The starting design is a 125-residue nanobody (VHH) modelled against a YbaK/aminoacyl-tRNA synthetase-associated domain-containing protein from Bacillota, possibly just one domain of it. Every structure and binding effect here is computed, and none is measured.

Target: MDRNEVLDLLKQENIDYLMEEHPAVETIQEMERLALLNSETIVKNIFLRDDKKRNYYLLIVEKSKQINLKELRKLLDTRPLTFASEKDLFDYLGLVKGAVTPLGLLNDTTNRVQLVIDEEIKQFATVGVHPIDNEATVWLALDDLHKIIKKNGNEIRYISLK

Starting design: QVQLQESGGGLVQAGGSLRLSCAASGRTSDIYSVGWFRQAPGKEREFVATIRYSNDRTYYTDSVKGRFTISRDNAKNTVYLQMNSLKPDDTAVYYCAAEVIRRLGGGGRELDLYWGQGTQVTVSS

Numbering runs sequentially along each chain. The binder's CDR3 lies along a target strand, where G107, R109 and L111 form backbone hydrogen bonds with target Y17 and M19. Binder Y32 and L111 pack against target L18 and L37, while R52, R57 and Y59 in CDR2 gather around target E40. Binder E99 and E110 sit near target E20 and E21. Each mutant is built on the working design, the best so far, and compared with it.

Is the Y59F mutant a poorer binder than the working design? Yes, it is predicted to be poorer. Binder Y59 hydrogen-bonds to target E40 through a hydroxyl that phenylalanine lacks. That bond may help anchor this pose, since the mutant cannot be placed with confidence.

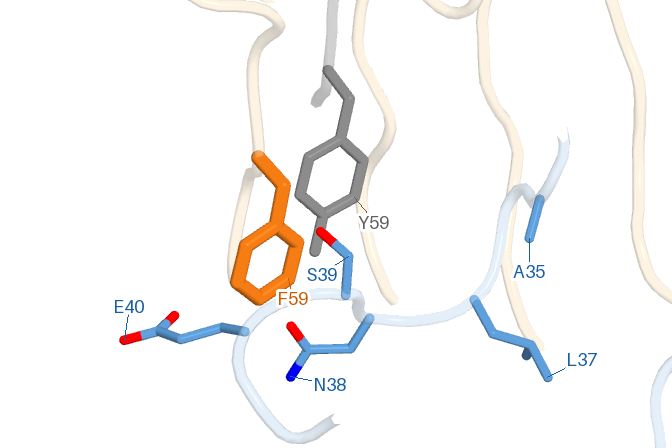
Y59F near target A35 and L37 to E40, with the old side chain gray, the new one orange and target residues blue. Dashes in these pictures mark polar contacts in a single prediction; the text follows the consensus of the predictions, so the two can differ.

Would the G105Y mutant outcompete the working design for the target? No, it is expected to lose. Binder G105 in CDR3 only grazes target K11, and with tyrosine the binding position becomes uncertain. The contacts offer little explanation, though the loop may need glycine's flexibility.

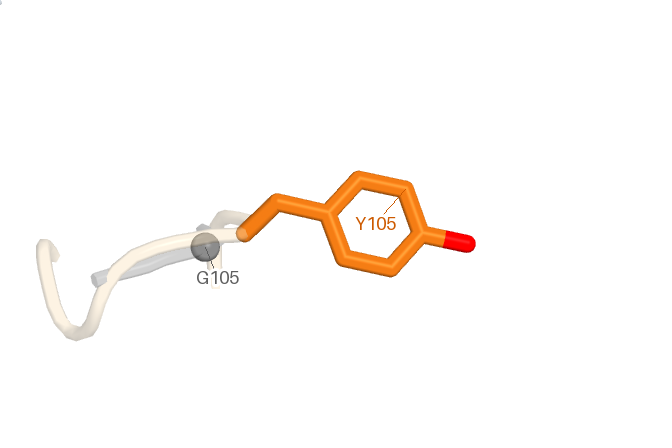
G105Y, with no target residue close enough to be drawn.

Is binding lost with G35A/L111G? Yes, predicted binding declines, and no reliable pose emerges. Binder G35 in CDR1 just brushes target L36, whereas L111 packs on L18 and L37. Stripping away the leucine side chain plausibly costs hydrophobic contact, but the two changes cannot be separated.

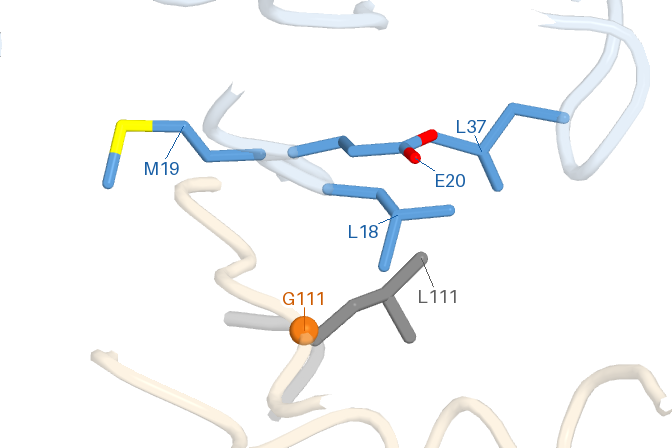
L111G, laid onto the earlier pose, near target L18, M19, E20 and L37.

What is the predicted consequence of E99R for target engagement? Probably stronger engagement. Binder E99 in CDR3 packs on target L36 but puts a negative charge beside E20. Arginine instead packs on E20, forms a salt bridge with it and hydrogen-bonds to the backbone of L34 and A35. Turning repulsion into attraction likely outweighs the loss of binder T50's packing on L36. E99R joins the working design.

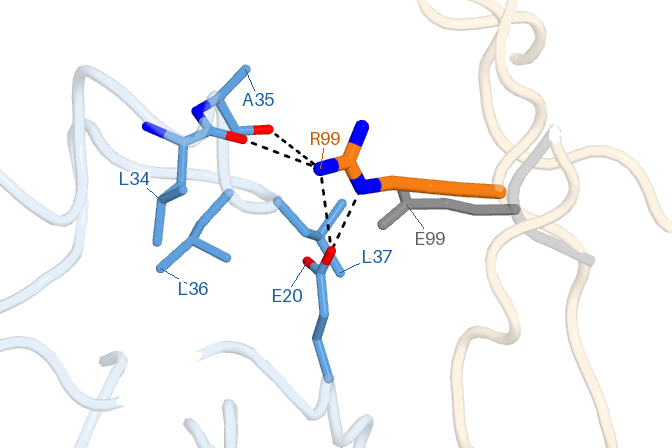
E99R beside target E20 and L34 to L37.

Does R99Y/L111P weaken or strengthen binding? It weakens predicted binding greatly, leaving no dependable pose. Tyrosine cannot keep binder R99's salt bridge to target E20, and proline lacks the backbone NH that L111 can offer in pairing with target M19. Either could be responsible.

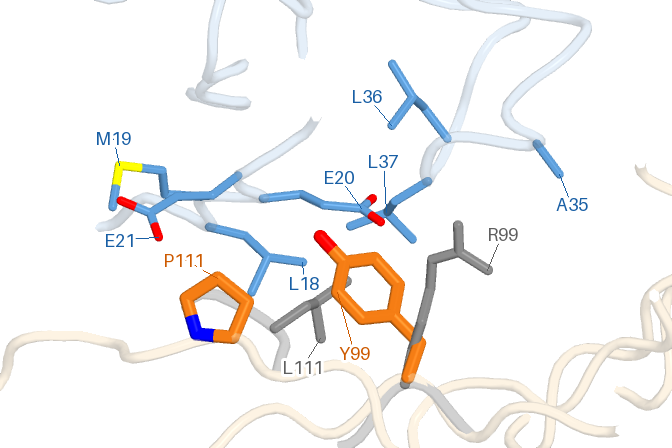
R99Y/L111P, laid onto the earlier pose, near target L18 to E21 and A35 to L37.

Is the E110K mutant a poorer binder than the working design? No, it is predicted to be better. Binder E110 in CDR3 packs on target M19 and E21, bringing two negative charges together. Lysine keeps both packing contacts and forms a salt bridge with E21, which probably explains the gain. E110K is carried forward.

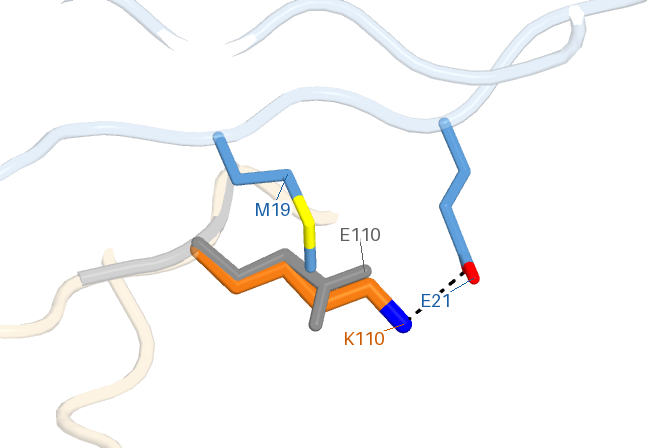
E110K beside target M19 and E21.

Would Y59F/R103Y outcompete the working design? Yes, the prediction is that it would. By now binder Y59 no longer bonds to target E40 and only skims N38, so its hydroxyl may be dispensable, and phenylalanine packs on N38. Binder position 103 in CDR3 makes no lasting contact with either side chain. The altered surroundings could explain why Y59F fares differently this time, but neither change can take sole credit. Both are kept.

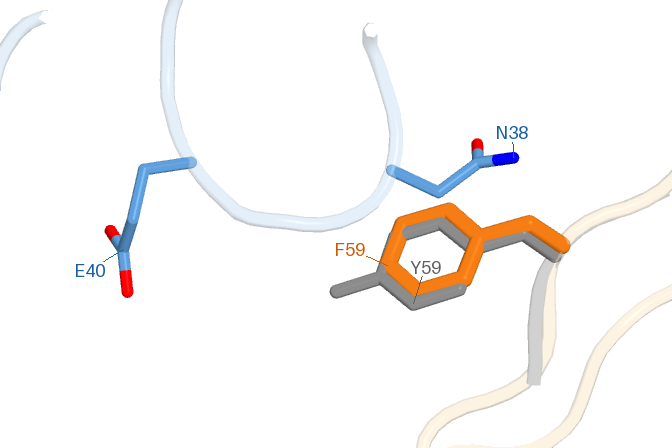
Y59F beside target N38 and E40.

Is binding lost with T50F/R109F? Yes, predicted binding falls sharply, and the mutant has no trustworthy pose. Binder T50 in CDR2 hardly reaches target N38, while R109 pairs with the backbone of Y17 and M19 and packs on L18. Either bulky ring might disturb the fit.

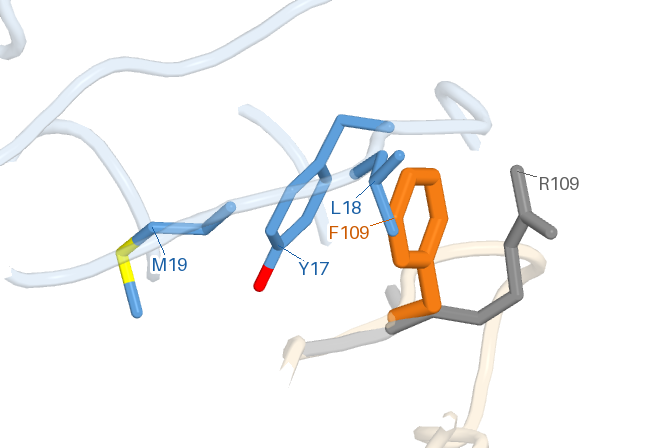
R109F, laid onto the earlier pose, near target Y17, L18 and M19.

What is the expected consequence of R109F alone? Probably much weaker engagement, again without a reliable pose, so the damage does not require T50F. Phenylalanine could in principle make binder R109's backbone bonds and pack on target L18, so the contacts do not fully explain the result.

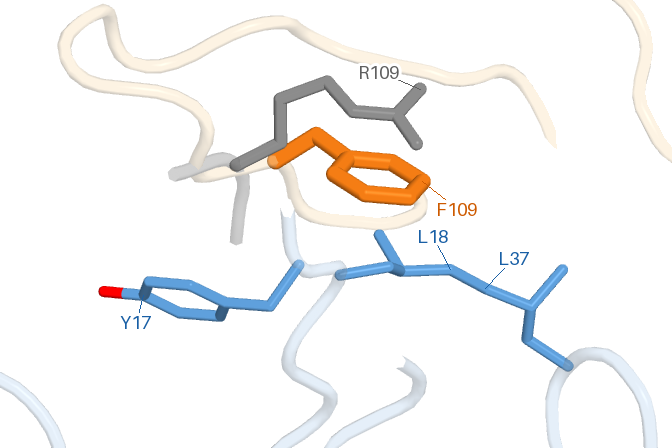
R109F near target Y17, L18 and L37.

Does R99D weaken or strengthen binding? It weakens it in the prediction. Binder R99 bridges to target E20 and bonds to the backbone of L34, whereas aspartate restores the likely repulsion from E20. The pose shifts, and a salt bridge between binder framework E44 and target R33 disappears.

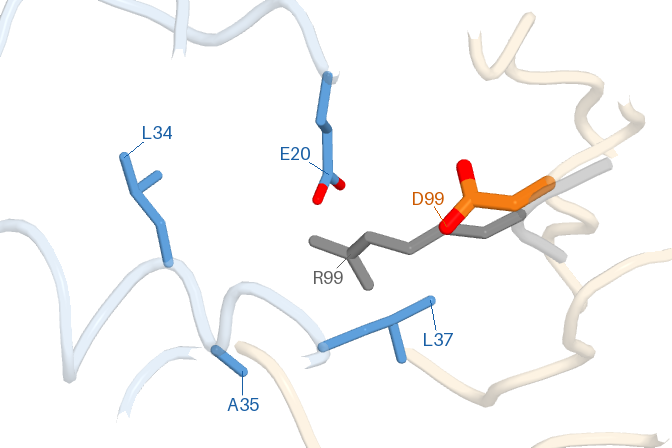
R99D near target E20, L34, A35 and L37.

Is the K110T mutant a poorer binder than the working design? Yes, far poorer as modelled. Threonine still packs on target M19 and gains a bond to its backbone, but it gives up lysine's packing and salt bridge with E21. Binder F37 also leaves target L34 and A35, and the E44 bridge to R33 goes. A long, positive side chain seems to help hold the wider interface in place.

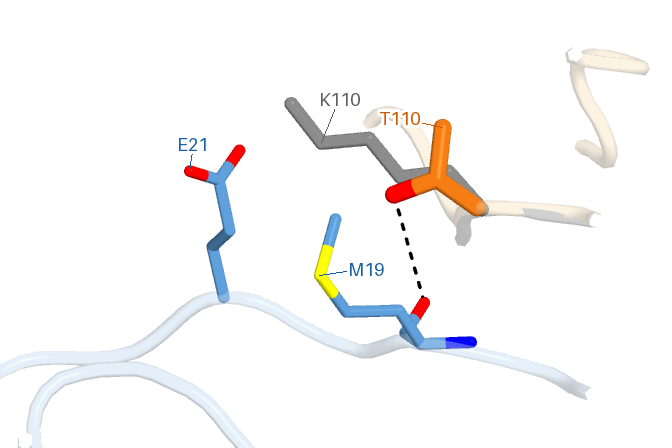
K110T beside target M19 and E21.

Would the R99I mutant outcompete the working design? No, it is expected to lose by a wide margin, and its placement is uncertain. Isoleucine can reproduce neither binder R99's salt bridge to target E20 nor its bond to the L34 backbone. Merely avoiding a negative charge appears insufficient.

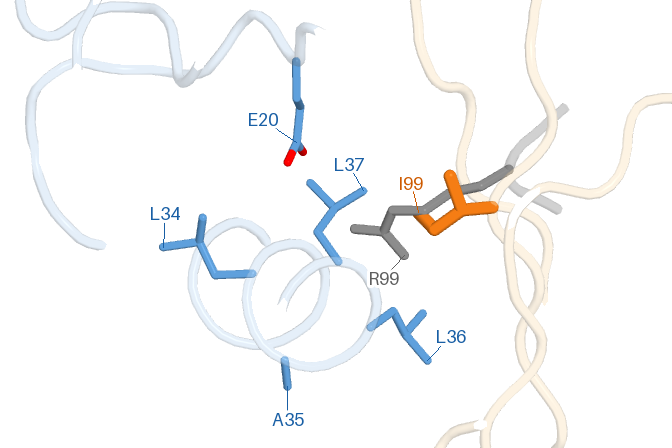
R99I near target E20 and L34 to L37.

Is binding lost with R109I? Yes, predicted binding drops steeply, with no convincing pose. Binder position 109 lies along target Y17 to M19, and a branched aliphatic side chain serves there no better than an aromatic one. Arginine's charge or flexibility may matter, though it shows no salt bridge.

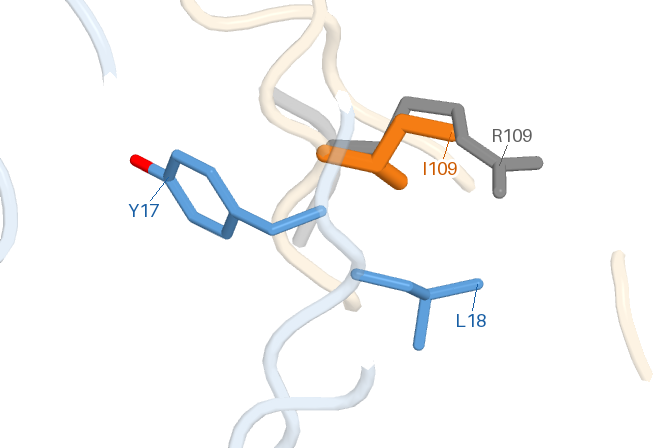
R109I near target Y17 and L18.

What is the predicted consequence of R52G/G108L? Probably much weaker engagement, with no settled pose. Glycine removes the side chain through which binder R52 packs on target S39, bonds to its backbone and bridges to E40. Leucine adds bulk in CDR3 where G108 only grazes target Y17. The arginine is the more obvious loss, but its share is unknown.

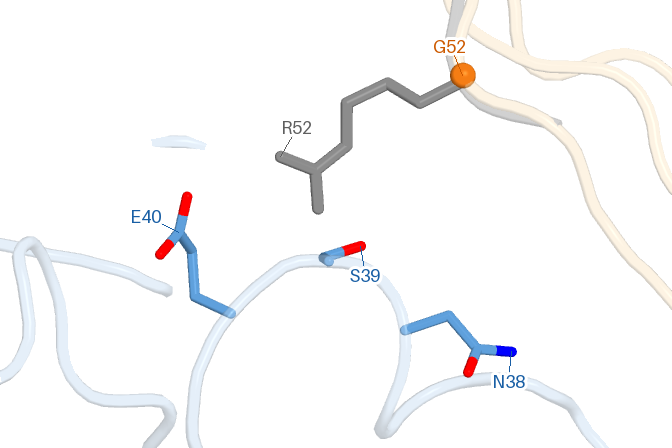
R52G, laid onto the earlier pose, near target N38, S39 and E40.

Does F59N weaken or strengthen binding? It is predicted to weaken it. Binder F59 packs on target N38, while the smaller, polar asparagine finds no stable partner. Binder F37 also loses its packing on target L34, suggesting that the ring steadies the neighboring framework contacts.

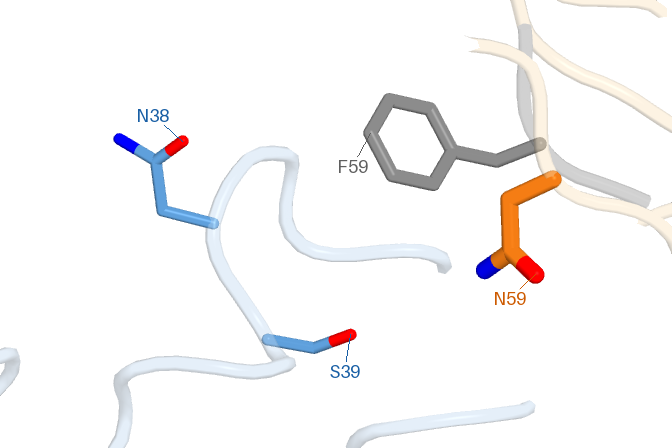
F59N near target N38 and S39.

Is the F59S mutant a poorer binder than the working design? Yes, it is computed to be poorer. Serine likewise loses touch with target N38. Binder F37's packing on L34, E44's bridge to R33 and F47's backbone bond to R33 all vanish, which again points to a need for a larger packing surface at position 59.

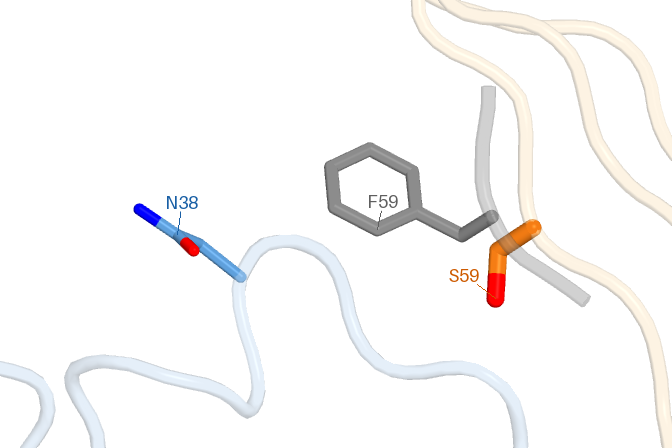
F59S near target N38.

Would R52H/R99M outcompete the working design? No, it is predicted to fall far behind. Histidine packs on target L37 in place of binder R52's contacts with S39 and E40, and methionine packs on E20 without a salt bridge. The pose moves, shedding binder F37's contact with target A35 and the E44 and F47 links to R33. Losing two charge pairs is the likely cause, though their shares cannot be separated.

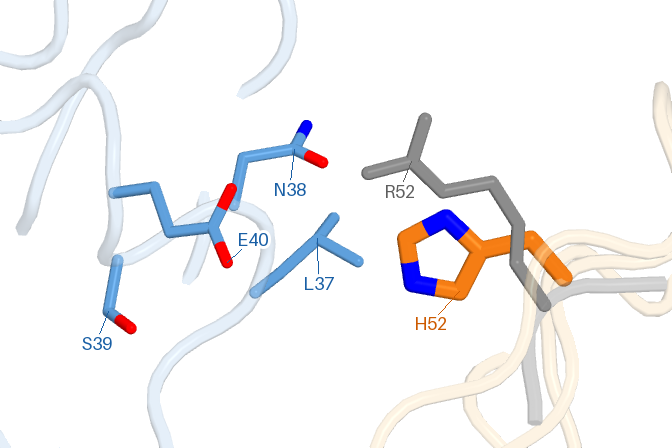
R52H near target L37 to E40.

The best design overall carries Y59F/E99R/R103Y/E110K. Its predicted binding is far better than that of the start, and its modelled interface is moderately confident.

Final design: QVQLQESGGGLVQAGGSLRLSCAASGRTSDIYSVGWFRQAPGKEREFVATIRYSNDRTFYTDSVKGRFTISRDNAKNTVYLQMNSLKPDDTAVYYCAARVIRYLGGGGRKLDLYWGQGTQVTVSS

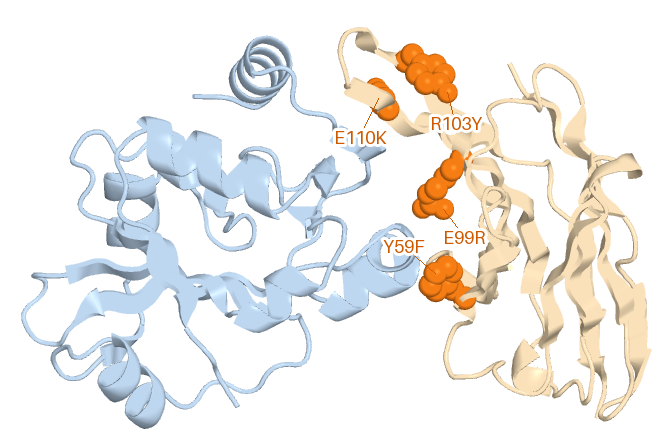
The final complex, with the target pale blue, the binder pale orange and side chains that differ from the start as orange spheres.

For this target, the predictions favor long, positive side chains facing its glutamates: binder R99 against E20, K110 against E21 and, on evidence from paired changes only, R52 against E40. They favor a CDR3 that pairs with the backbone of target Y17 and M19 through G107, R109 and L111, keeping arginine at 109 and leucine at 111 to pack on L18. In the final pose, binder F59 supplies a ring against target N38, while framework F37, E44 and F47 hold R33 to A35. The predictions disfavor acidic or neutral residues at binder positions 99 and 110, hydrophobic replacements at 109, small polar residues at 59 and tyrosine in place of G105.